# Reading an antibody interface on a DUF4864 protein, one replacement at a time

A tyrosine sits in a loop just past a helix of the target, a DUF4864 domain-containing protein from Roseobacteraceae. It offers an antibody both a ring to lean against and a hydroxyl for hydrogen bonding, and the third heavy-chain loop of our starting Fv uses both. All structures and binding effects described here are computed, with no measurement behind them.

The target sequence: MRIKLMAVLMVGALAGPVQAQVTPPPEAPETAVQGIEDVIANQLDALRDRNVDLAFTYASPMIQRLFGGPENFGRMVSQGYPMVWNNASSRFVAQQDLGARILQQVMIQDATGGLHMLEYAMIQVDGAWKTDGVSVLPLPDVGV

The starting Fv: VH: QITLKESGPTLVKPTQTLTLTCTVSGFDVENYNIHWIRQPPGKALEWLGVIGFNDYKEYNAAFMSRLTITKDNSKNQVVLTMNNMDPVDTATYYCARTELVAHYFDYWGQGTLVTVSS VL: DIQMTQSPSSLSASVGDRVTITCKASQDITALLAWYQQKPGKAPKLLIYDAVFRYTGVPDRFSGSGYGTDFTFTISSLQPEDIATYFCQQDYDLPRTFGQGTKLEIK

Computed backbone of the complex, before any changes:
Amino acid sequence: MRIKLMAVLMVGALAGPVQAQVTPPPEAPETAVQGIEDVIANQLDALRDRNVDLAFTYASPMIQRLFGGPENFGRMVSQGYPMVWNNASSRFVAQQDLGARILQQVMIQDATGGLHMLEYAMIQVDGAWKTDGVSVLPLPDVGV
Amino acid sequence: QITLKESGPTLVKPTQTLTLTCTVSGFDVENYNIHWIRQPPGKALEWLGVIGFNDYKEYNAAFMSRLTITKDNSKNQVVLTMNNMDPVDTATYYCARTELVAHYFDYWGQGTLVTVSS
Amino acid sequence: DIQMTQSPSSLSASVGDRVTITCKASQDITALLAWYQQKPGKAPKLLIYDAVFRYTGVPDRFSGSGYGTDFTFTISSLQPEDIATYFCQQDYDLPRTFGQGTKLEIK
Repeated sequence: MRIKLMAVLMVGALAGPVQAQVTPPPEAPETAVQGIEDVIANQLDALRDRNVDLAFTYASPMIQRLFGGPENFGRMVSQGYPMVWNNASSRFVAQQDLGARILQQVMIQDATGGLHMLEYAMIQVDGAWKTDGVSVLPLPDVGV
Repeated sequence: QITLKESGPTLVKPTQTLTLTCTVSGFDVENYNIHWIRQPPGKALEWLGVIGFNDYKEYNAAFMSRLTITKDNSKNQVVLTMNNMDPVDTATYYCARTELVAHYFDYWGQGTLVTVSS
Repeated sequence: DIQMTQSPSSLSASVGDRVTITCKASQDITALLAWYQQKPGKAPKLLIYDAVFRYTGVPDRFSGSGYGTDFTFTISSLQPEDIATYFCQQDYDLPRTFGQGTKLEIK
């Protein structure tokens, strides 16, 4: 189960000029993948360190407007995504390119040892990757 | 499992106030956005509004003058109040959820038909 | 408000047919579009999100495509249980808006 973000009242969240930016400009075969993975890993590290100010900087303009500031963002993560707030380790699983958005599946192990599959929606803003949504993937259906 | 259920009156007279309650199970309402959406008979769905994290609210401008959404986290309930009902407000009313940073409605209630008759 | 226009408003097809429904947004919404199935008297069910991704548990005969303003929903081989109304929904801007629906019937 994949859940997508668009809880923004902000017209401007969407308003960014719609660019058919499919991927970041590649500099090496692995540069695009590494850029996205680095941003997610850095945000997870920041959250693990309780540095919500830093974690907030990796969020897209739409997410930043939705929560108004690092304090409310941190409260949202701690309450709504406790596996992210208390992440211990992570592993990047799969990536899909939707043009303006790139979906990155991440396996997160929380501090209690529980495993969670998440889907990060990534966008590029002024050449930098930002997190624009996080969905908790459900327990496997009968097909898995 | 995850459920949402709308409850409230099924018949309202014009000018009266409608109050509907969305009761959720299988998740804590404080950790999700809960939306109200209605569907007039034979017509397209209309989004009414949302209440989310820290009681953040947005209303559809077409309804905001007579619409209030509130939340009680301890009861896992979200309440829609709509003043000055009119026969054109006859519709099936749904509550639906999104994750806090997700946009599509992954679970919907069964809906409740509200008839506004003169 | 962003207007979502579906085509056709109704259609009739045989089991095994390929069915295509289109949705057009009044402005660029990137890929922020979902498709729902609604059977008579039931709540809508999410099928496709971000224009192209199937929700968990959705059979692979359902697919979506598109970007910007023009979107397509396809059932590759129609099954009897697919009788429903299908509609799109943009999640780019508030208010969230929906297509008027396409009523699908089996011949």

Binder residues carry H: for the heavy chain or L: for the light chain, and residues without a prefix belong to the target. Numbering runs sequentially along each chain and follows no antibody scheme.

The tyrosine is Tyr81. CDR-H3 lies between it, the helical residues Ile63, Phe67 and Met76, and the strand from Gly133 to Val136. CDR-H1 and CDR-H2 meet the helical side, while the light chain reaches Leu98, Arg101, Leu103 and Glu119. Each round makes one replacement in the reference, meaning the best design so far, and is judged against it.

## Round 1: L:Phe53 to Val

What happens when this CDR-L2 ring becomes a small branched side chain? Predicted affinity rises, and the variant becomes the reference.

The phenylalanine lies against Gln96, Leu98 and Leu103, whereas valine keeps only the leucines. The pose shifts, bringing H:Asn31 against Gln79 and taking H:Phe53 off Asn72. A compact aliphatic group may be enough for the leucines while letting the Fv settle differently.

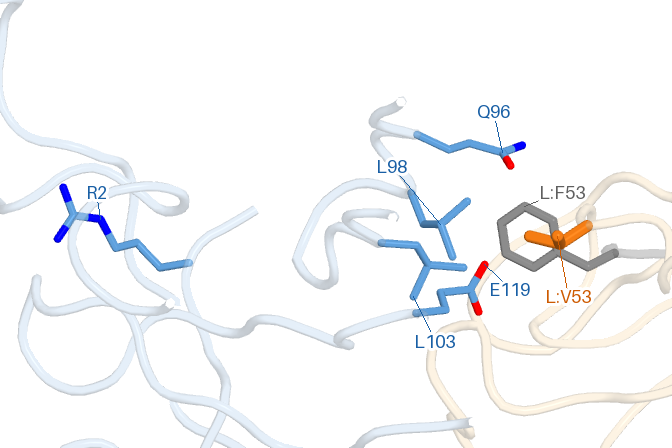
L:Phe53 to Val near Gln96, Leu98 and Leu103, with the old side chain gray, the new one orange and target residues blue. Each close-up shows one of several predicted models, with close polar atoms joined by dashes; only those that persist from model to model count as bonds in the text.

## Round 2: H:Asn33 to Ile

How does isoleucine fare in place of this CDR-H1 asparagine? The modelled interaction gets far weaker, so the reference stands.

The asparagine has no stable contact with the target, yet the variant cannot be placed on it reliably. The contacts do not explain the loss.

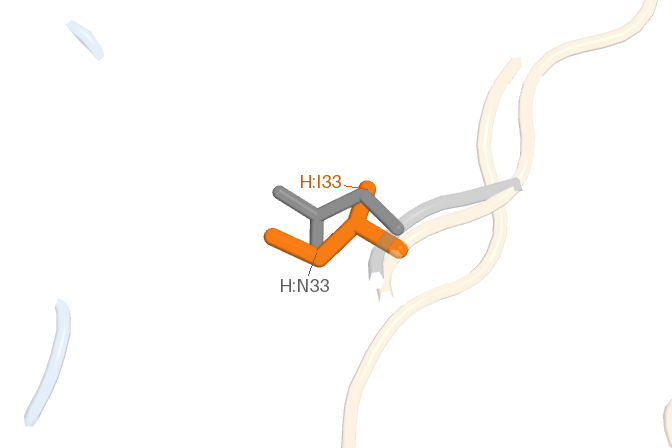
H:Asn33 to Ile, with the variant laid onto the earlier design's pose and no target residue close enough to draw.

## Round 3: L:Tyr49 to Leu

What does leucine do at this framework position? The variant is predicted to bind worse, and tyrosine stays.

Tyrosine rests against Glu119 and hydrogen-bonds to it. Leucine has no polar group to offer a carboxylate and makes no lasting contact. In the shifted pose, H:Glu58 gains a salt bridge with Arg65 and the bonds around Gln79 rearrange, but H:Glu99 loses its bond to Tyr81 and H:Val101 its packing against Val134. The gains apparently do not cover the losses.

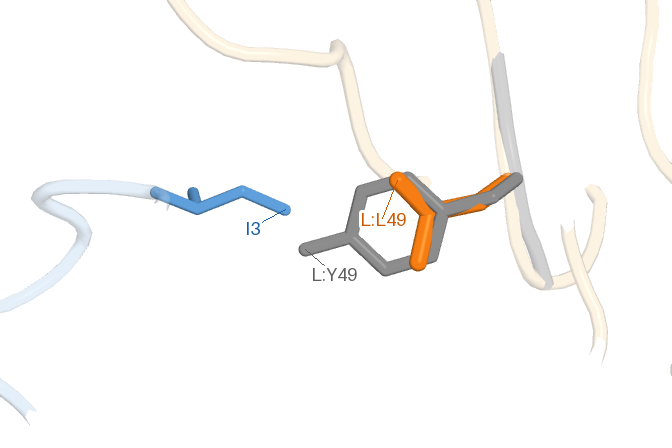
L:Tyr49 to Leu, with the old binder laid onto the new pose and target Ile3 drawn.

## Round 4: H:Phe53 to Ile

What if the CDR-H2 phenylalanine becomes aliphatic? Predicted affinity falls sharply, and the replacement is dropped.

The ring spreads across Phe67, Arg75, Met76 and Gln79, while isoleucine only grazes Phe67 and Gln79. The backbone of H:Val101 also loses its hydrogen bonds to Tyr81 and Val134. This helical surface seems to need a broad, flat partner, which may in turn steady CDR-H3.

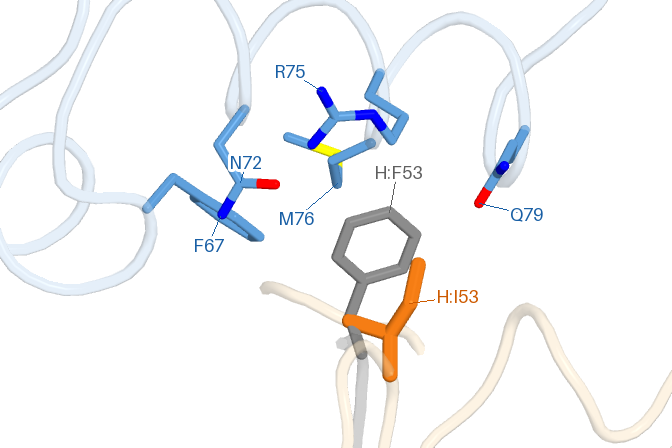
H:Phe53 to Ile beside target Phe67, Asn72, Arg75, Met76 and Gln79.

## Round 5: H:Ala102 to Val

How does a little more bulk affect this CDR-H3 position? It is predicted to be harmful, so alanine remains.

Both side chains only brush Val134 and Ser135. Elsewhere, H:His103 gains a bond to the Asp132 backbone, but H:Asn31 loses its bond to the Gln79 backbone and its contact with Gly80, and H:Glu99 loses its bond to Tyr81. Valine branches close to the main chain and may distort the loop without adding useful contact.

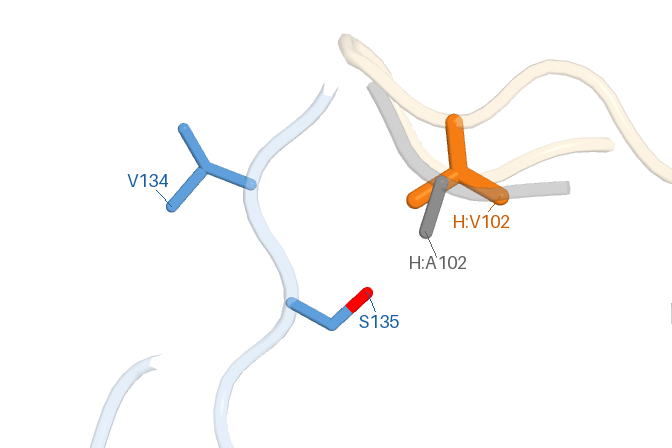
H:Ala102 to Val next to target Val134 and Ser135.

## Round 6: H:Ala102 to Gly

And if the same side chain is removed? The replacement is predicted to be harmless but brings no gain, so the reference keeps alanine.

The faint contact with Val134 and Ser135 disappears, and H:Asn31 no longer rests against Gln79. Together with the valine result, this suggests that the methyl group contributes little and that the position simply suits a small residue.

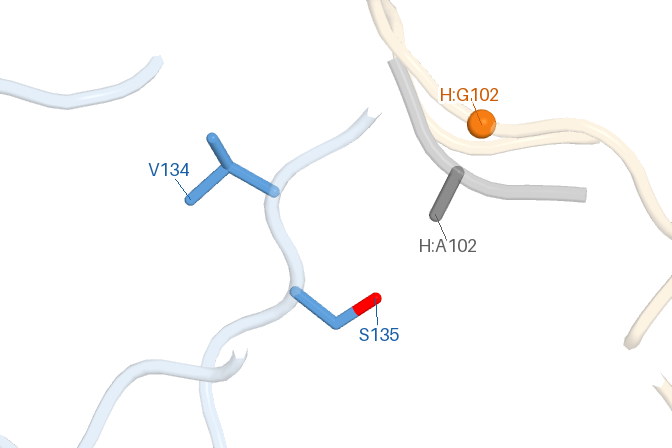
H:Ala102 to Gly next to target Val134 and Ser135.

## Round 7: H:Leu100 to Ile

What comes of moving the branch point of this CDR-H3 side chain? Predicted affinity decreases, and leucine is retained.

Leucine touches Met76 while its backbone hydrogen-bonds to Tyr81. Isoleucine reaches both Met76 and Phe67, but the backbone bond is gone. Branching nearer the main chain may disturb a bond that is worth more than the added hydrophobic contact.

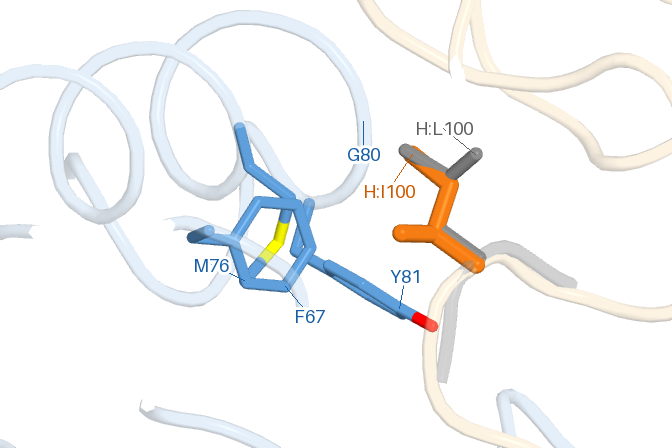
H:Leu100 to Ile among target Phe67, Met76, Gly80 and Tyr81.

## Round 8: H:Phe53 to Glu

How does the helical surface receive an acid from CDR-H2? The variant is predicted to bind far worse and is set aside.

The ring covers Phe67, Arg75, Met76 and Gln79, but with glutamate no dependable pose emerges. Although an acid could in principle pair with Arg75, burying charge beside Phe67 and Met76 is probably costly. Like isoleucine, it also lacks the aromatic face.

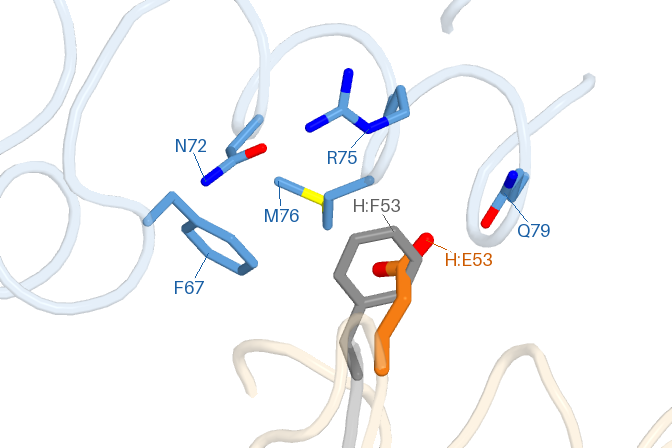
H:Phe53 to Glu with target Phe67, Asn72, Arg75, Met76 and Gln79.

## Round 9: H:Glu99 to Gln

What follows when this CDR-H3 acid becomes an amide of similar shape? Predicted affinity increases greatly, and glutamine joins L:Val53 in the reference.

Both residues lie along Ser135 and Val136 and hydrogen-bond to the Val136 backbone. Glutamine gives up the acid's contacts with Tyr81. The pose shifts, parting H:Asn31 from Gly80 and H:Tyr56 from Leu66, and breaking the salt bridge between L:Asp50 and Arg101.

These losses cannot account for the gain. One plausible reason is that a neutral amide costs less to pull out of water than a carboxylate, and it can donate hydrogen bonds as well as accept them.

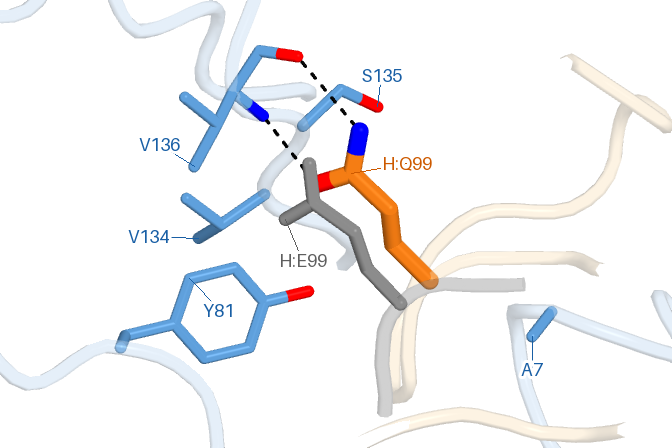
H:Glu99 to Gln near target Tyr81, Val134, Ser135 and Val136.

## Round 10: L:Tyr49 to Asn

How does a short amide compare with the framework tyrosine? Predicted affinity is about the same, and the reference does not change.

Asparagine loses the ring's packing against Glu119 but preserves the hydrogen bond, and a shift in pose brings L:Asp50 against Leu103. Read alongside leucine in round 3, this suggests that a polar partner for Glu119 matters more than the ring.

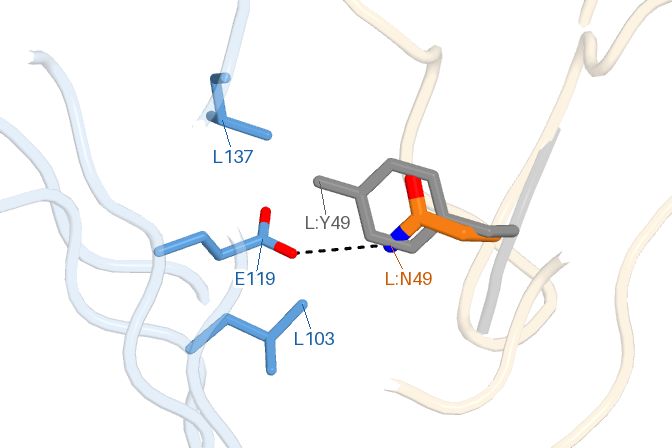
L:Tyr49 to Asn near target Leu103, Glu119 and Leu137.

## Round 11: H:Tyr56 to Trp

What does a larger ring do at this CDR-H2 position? The modelled interaction holds about level, so tyrosine stays.

Tyrosine only skims Ile3 and Leu5 near the target's N-terminus. The pose moves with tryptophan, which finds no consistent contact, so its extra surface appears to go unused.

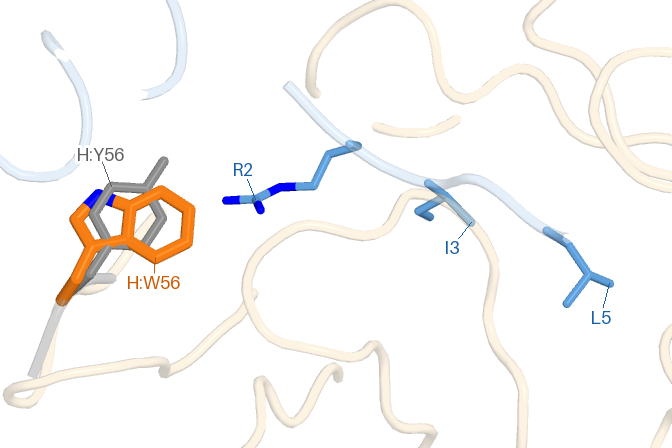
H:Tyr56 to Trp near target Arg2, Ile3 and Leu5.

## Round 12: H:Asn31 to Leu

What if this CDR-H1 amide becomes a hydrocarbon of similar size? Predicted affinity falls steeply, and asparagine is kept.

Asparagine sits against Gln79 and hydrogen-bonds to its backbone. Leucine touches Gln79 and Gly80 in an altered pose but makes no such bond. Backbone groups at the end of a helix often need polar partners, which probably explains why contact alone is a poor substitute.

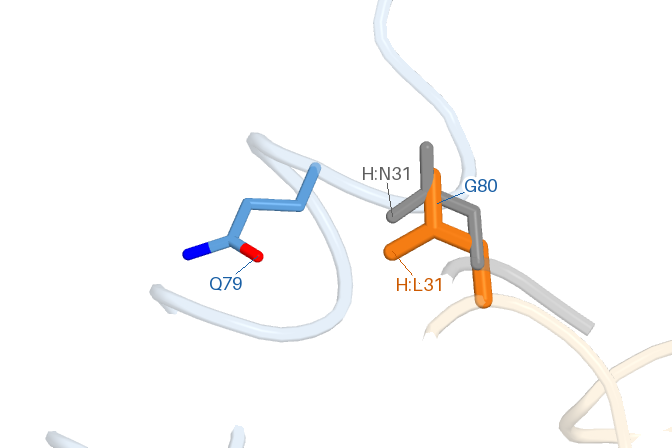
H:Asn31 to Leu beside target Gln79 and Gly80.

## Round 13: H:Asn33 to Ile

How does this CDR-H1 replacement fare now that H:Gln99 is present? It is again predicted to be very harmful and is not carried forward.

Here asparagine lightly touches Val8, and isoleucine holds no steady contact. As the pose shifts, H:Leu100 gains Phe67 and Tyr81, but H:Asn31 loses its bond to the Gln79 backbone and H:Phe53 leaves Arg75. The asparagine may act indirectly, by supporting the arrangement of the heavy-chain loops.

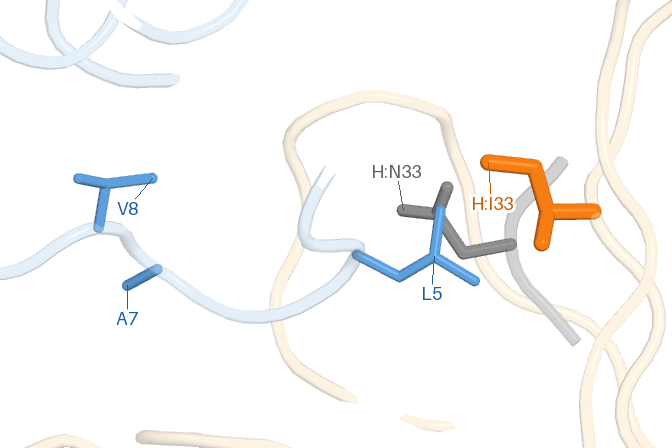
H:Asn33 to Ile near target Leu5, Ala7 and Val8.

## Round 14: L:Arg96 to Glu

What is the effect of reversing a charge in CDR-L3? The modelled interaction gets weaker, and arginine remains.

Arginine hydrogen-bonds to the Val8 backbone, whereas glutamate has no stable contact and the pose changes. The shorter acid cannot donate to a backbone carbonyl, a likely contributor to the loss.

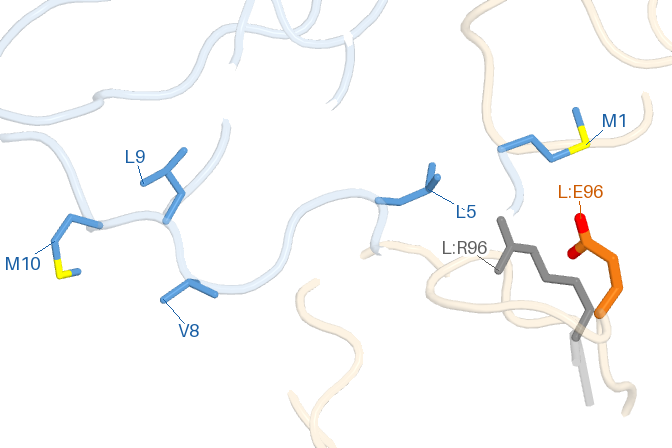
L:Arg96 to Glu near target Leu5, Val8, Leu9 and Met10.

## Round 15: H:Val101 to Leu

What happens when this closely surrounded CDR-H3 residue grows by one carbon? The variant is predicted to bind better and becomes the reference.

Valine nestles among Ile63, Phe67, Tyr81, Gly133 and Val134. With a shift in pose, leucine keeps all of these and also reaches Met76. Its backbone still bonds to Tyr81 and to the backbone of Val134. The longer side chain seems to fill this hydrophobic pocket more fully without straining the loop.

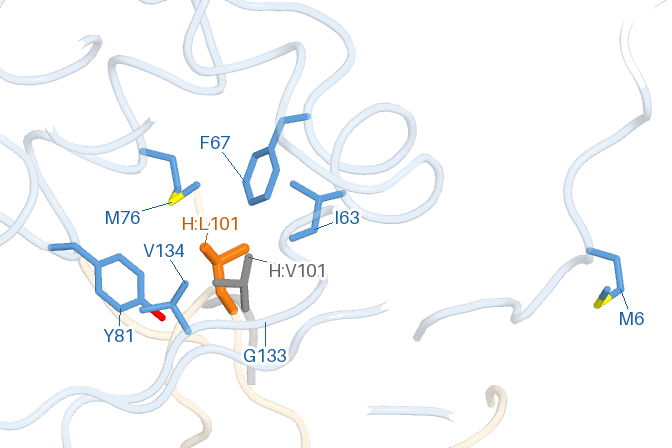
H:Val101 to Leu among target Ile63, Phe67, Met76, Tyr81, Gly133 and Val134.

## Round 16: L:Thr56 to Ile

How does a more hydrophobic residue do at this CDR-L2 position? Predicted affinity is essentially unchanged, and threonine stays.

Either side chain rests on Pro138. Isoleucine finds no new partner, which suggests that this contact needs neither the hydroxyl nor the added hydrocarbon.

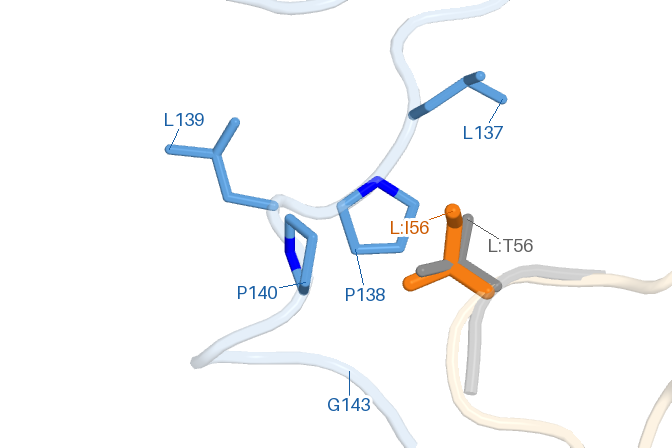
L:Thr56 to Ile near target Leu137, Pro138, Leu139 and Pro140.

## The resulting design

The best design overall carries L:Phe53 to Val, H:Glu99 to Gln and H:Val101 to Leu. It is predicted to bind far better than the start, and its interface is modelled with confidence.

Its sequence: VH: QITLKESGPTLVKPTQTLTLTCTVSGFDVENYNIHWIRQPPGKALEWLGVIGFNDYKEYNAAFMSRLTITKDNSKNQVVLTMNNMDPVDTATYYCARTQLLAHYFDYWGQGTLVTVSS VL: DIQMTQSPSSLSASVGDRVTITCKASQDITALLAWYQQKPGKAPKLLIYDAVVRYTGVPDRFSGSGYGTDFTFTISSLQPEDIATYFCQQDYDLPRTFGQGTKLEIK

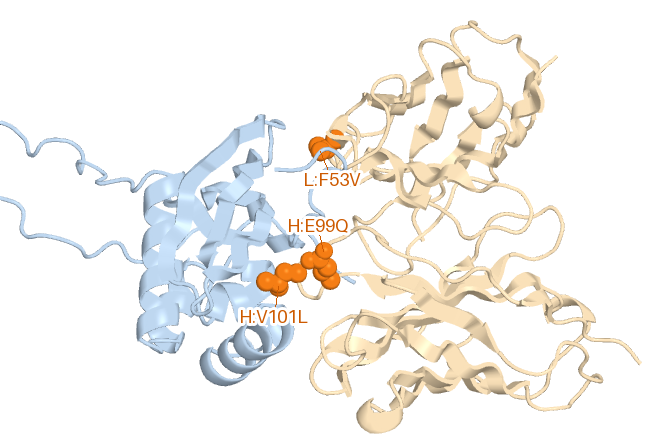
The whole final complex, with the target pale blue, the binder pale orange and the side chains that differ from the start as orange spheres.

## What this target wants from a binder

The predictions favor a hydrophobic center bordered by hydrogen bonds. Leucine at H:101 suits the pocket beside Tyr81, and an aromatic ring at H:53 covers Phe67 and Met76. Leucine is preferred to isoleucine at H:100, neutral glutamine at H:99 suits the strand at Val136, and H:102 is best kept small.

Around that center, they favor asparagine at H:31 for the Gln79 backbone, asparagine at H:33 despite its scant contact, a hydrogen-bond donor at L:49 for Glu119, and arginine over glutamate at L:96. Valine is preferred to phenylalanine at L:53, although it has no steady contact in the final complex. Extra bulk at H:56 or L:56 makes little predicted difference.

The changes to avoid, by these predictions, are removing the H:53 ring, placing an acid at H:53, H:99 or L:96, adding a branch next to the backbone at H:100 or H:102, and exchanging the polar residues at H:31, H:33 or L:49 for aliphatic ones.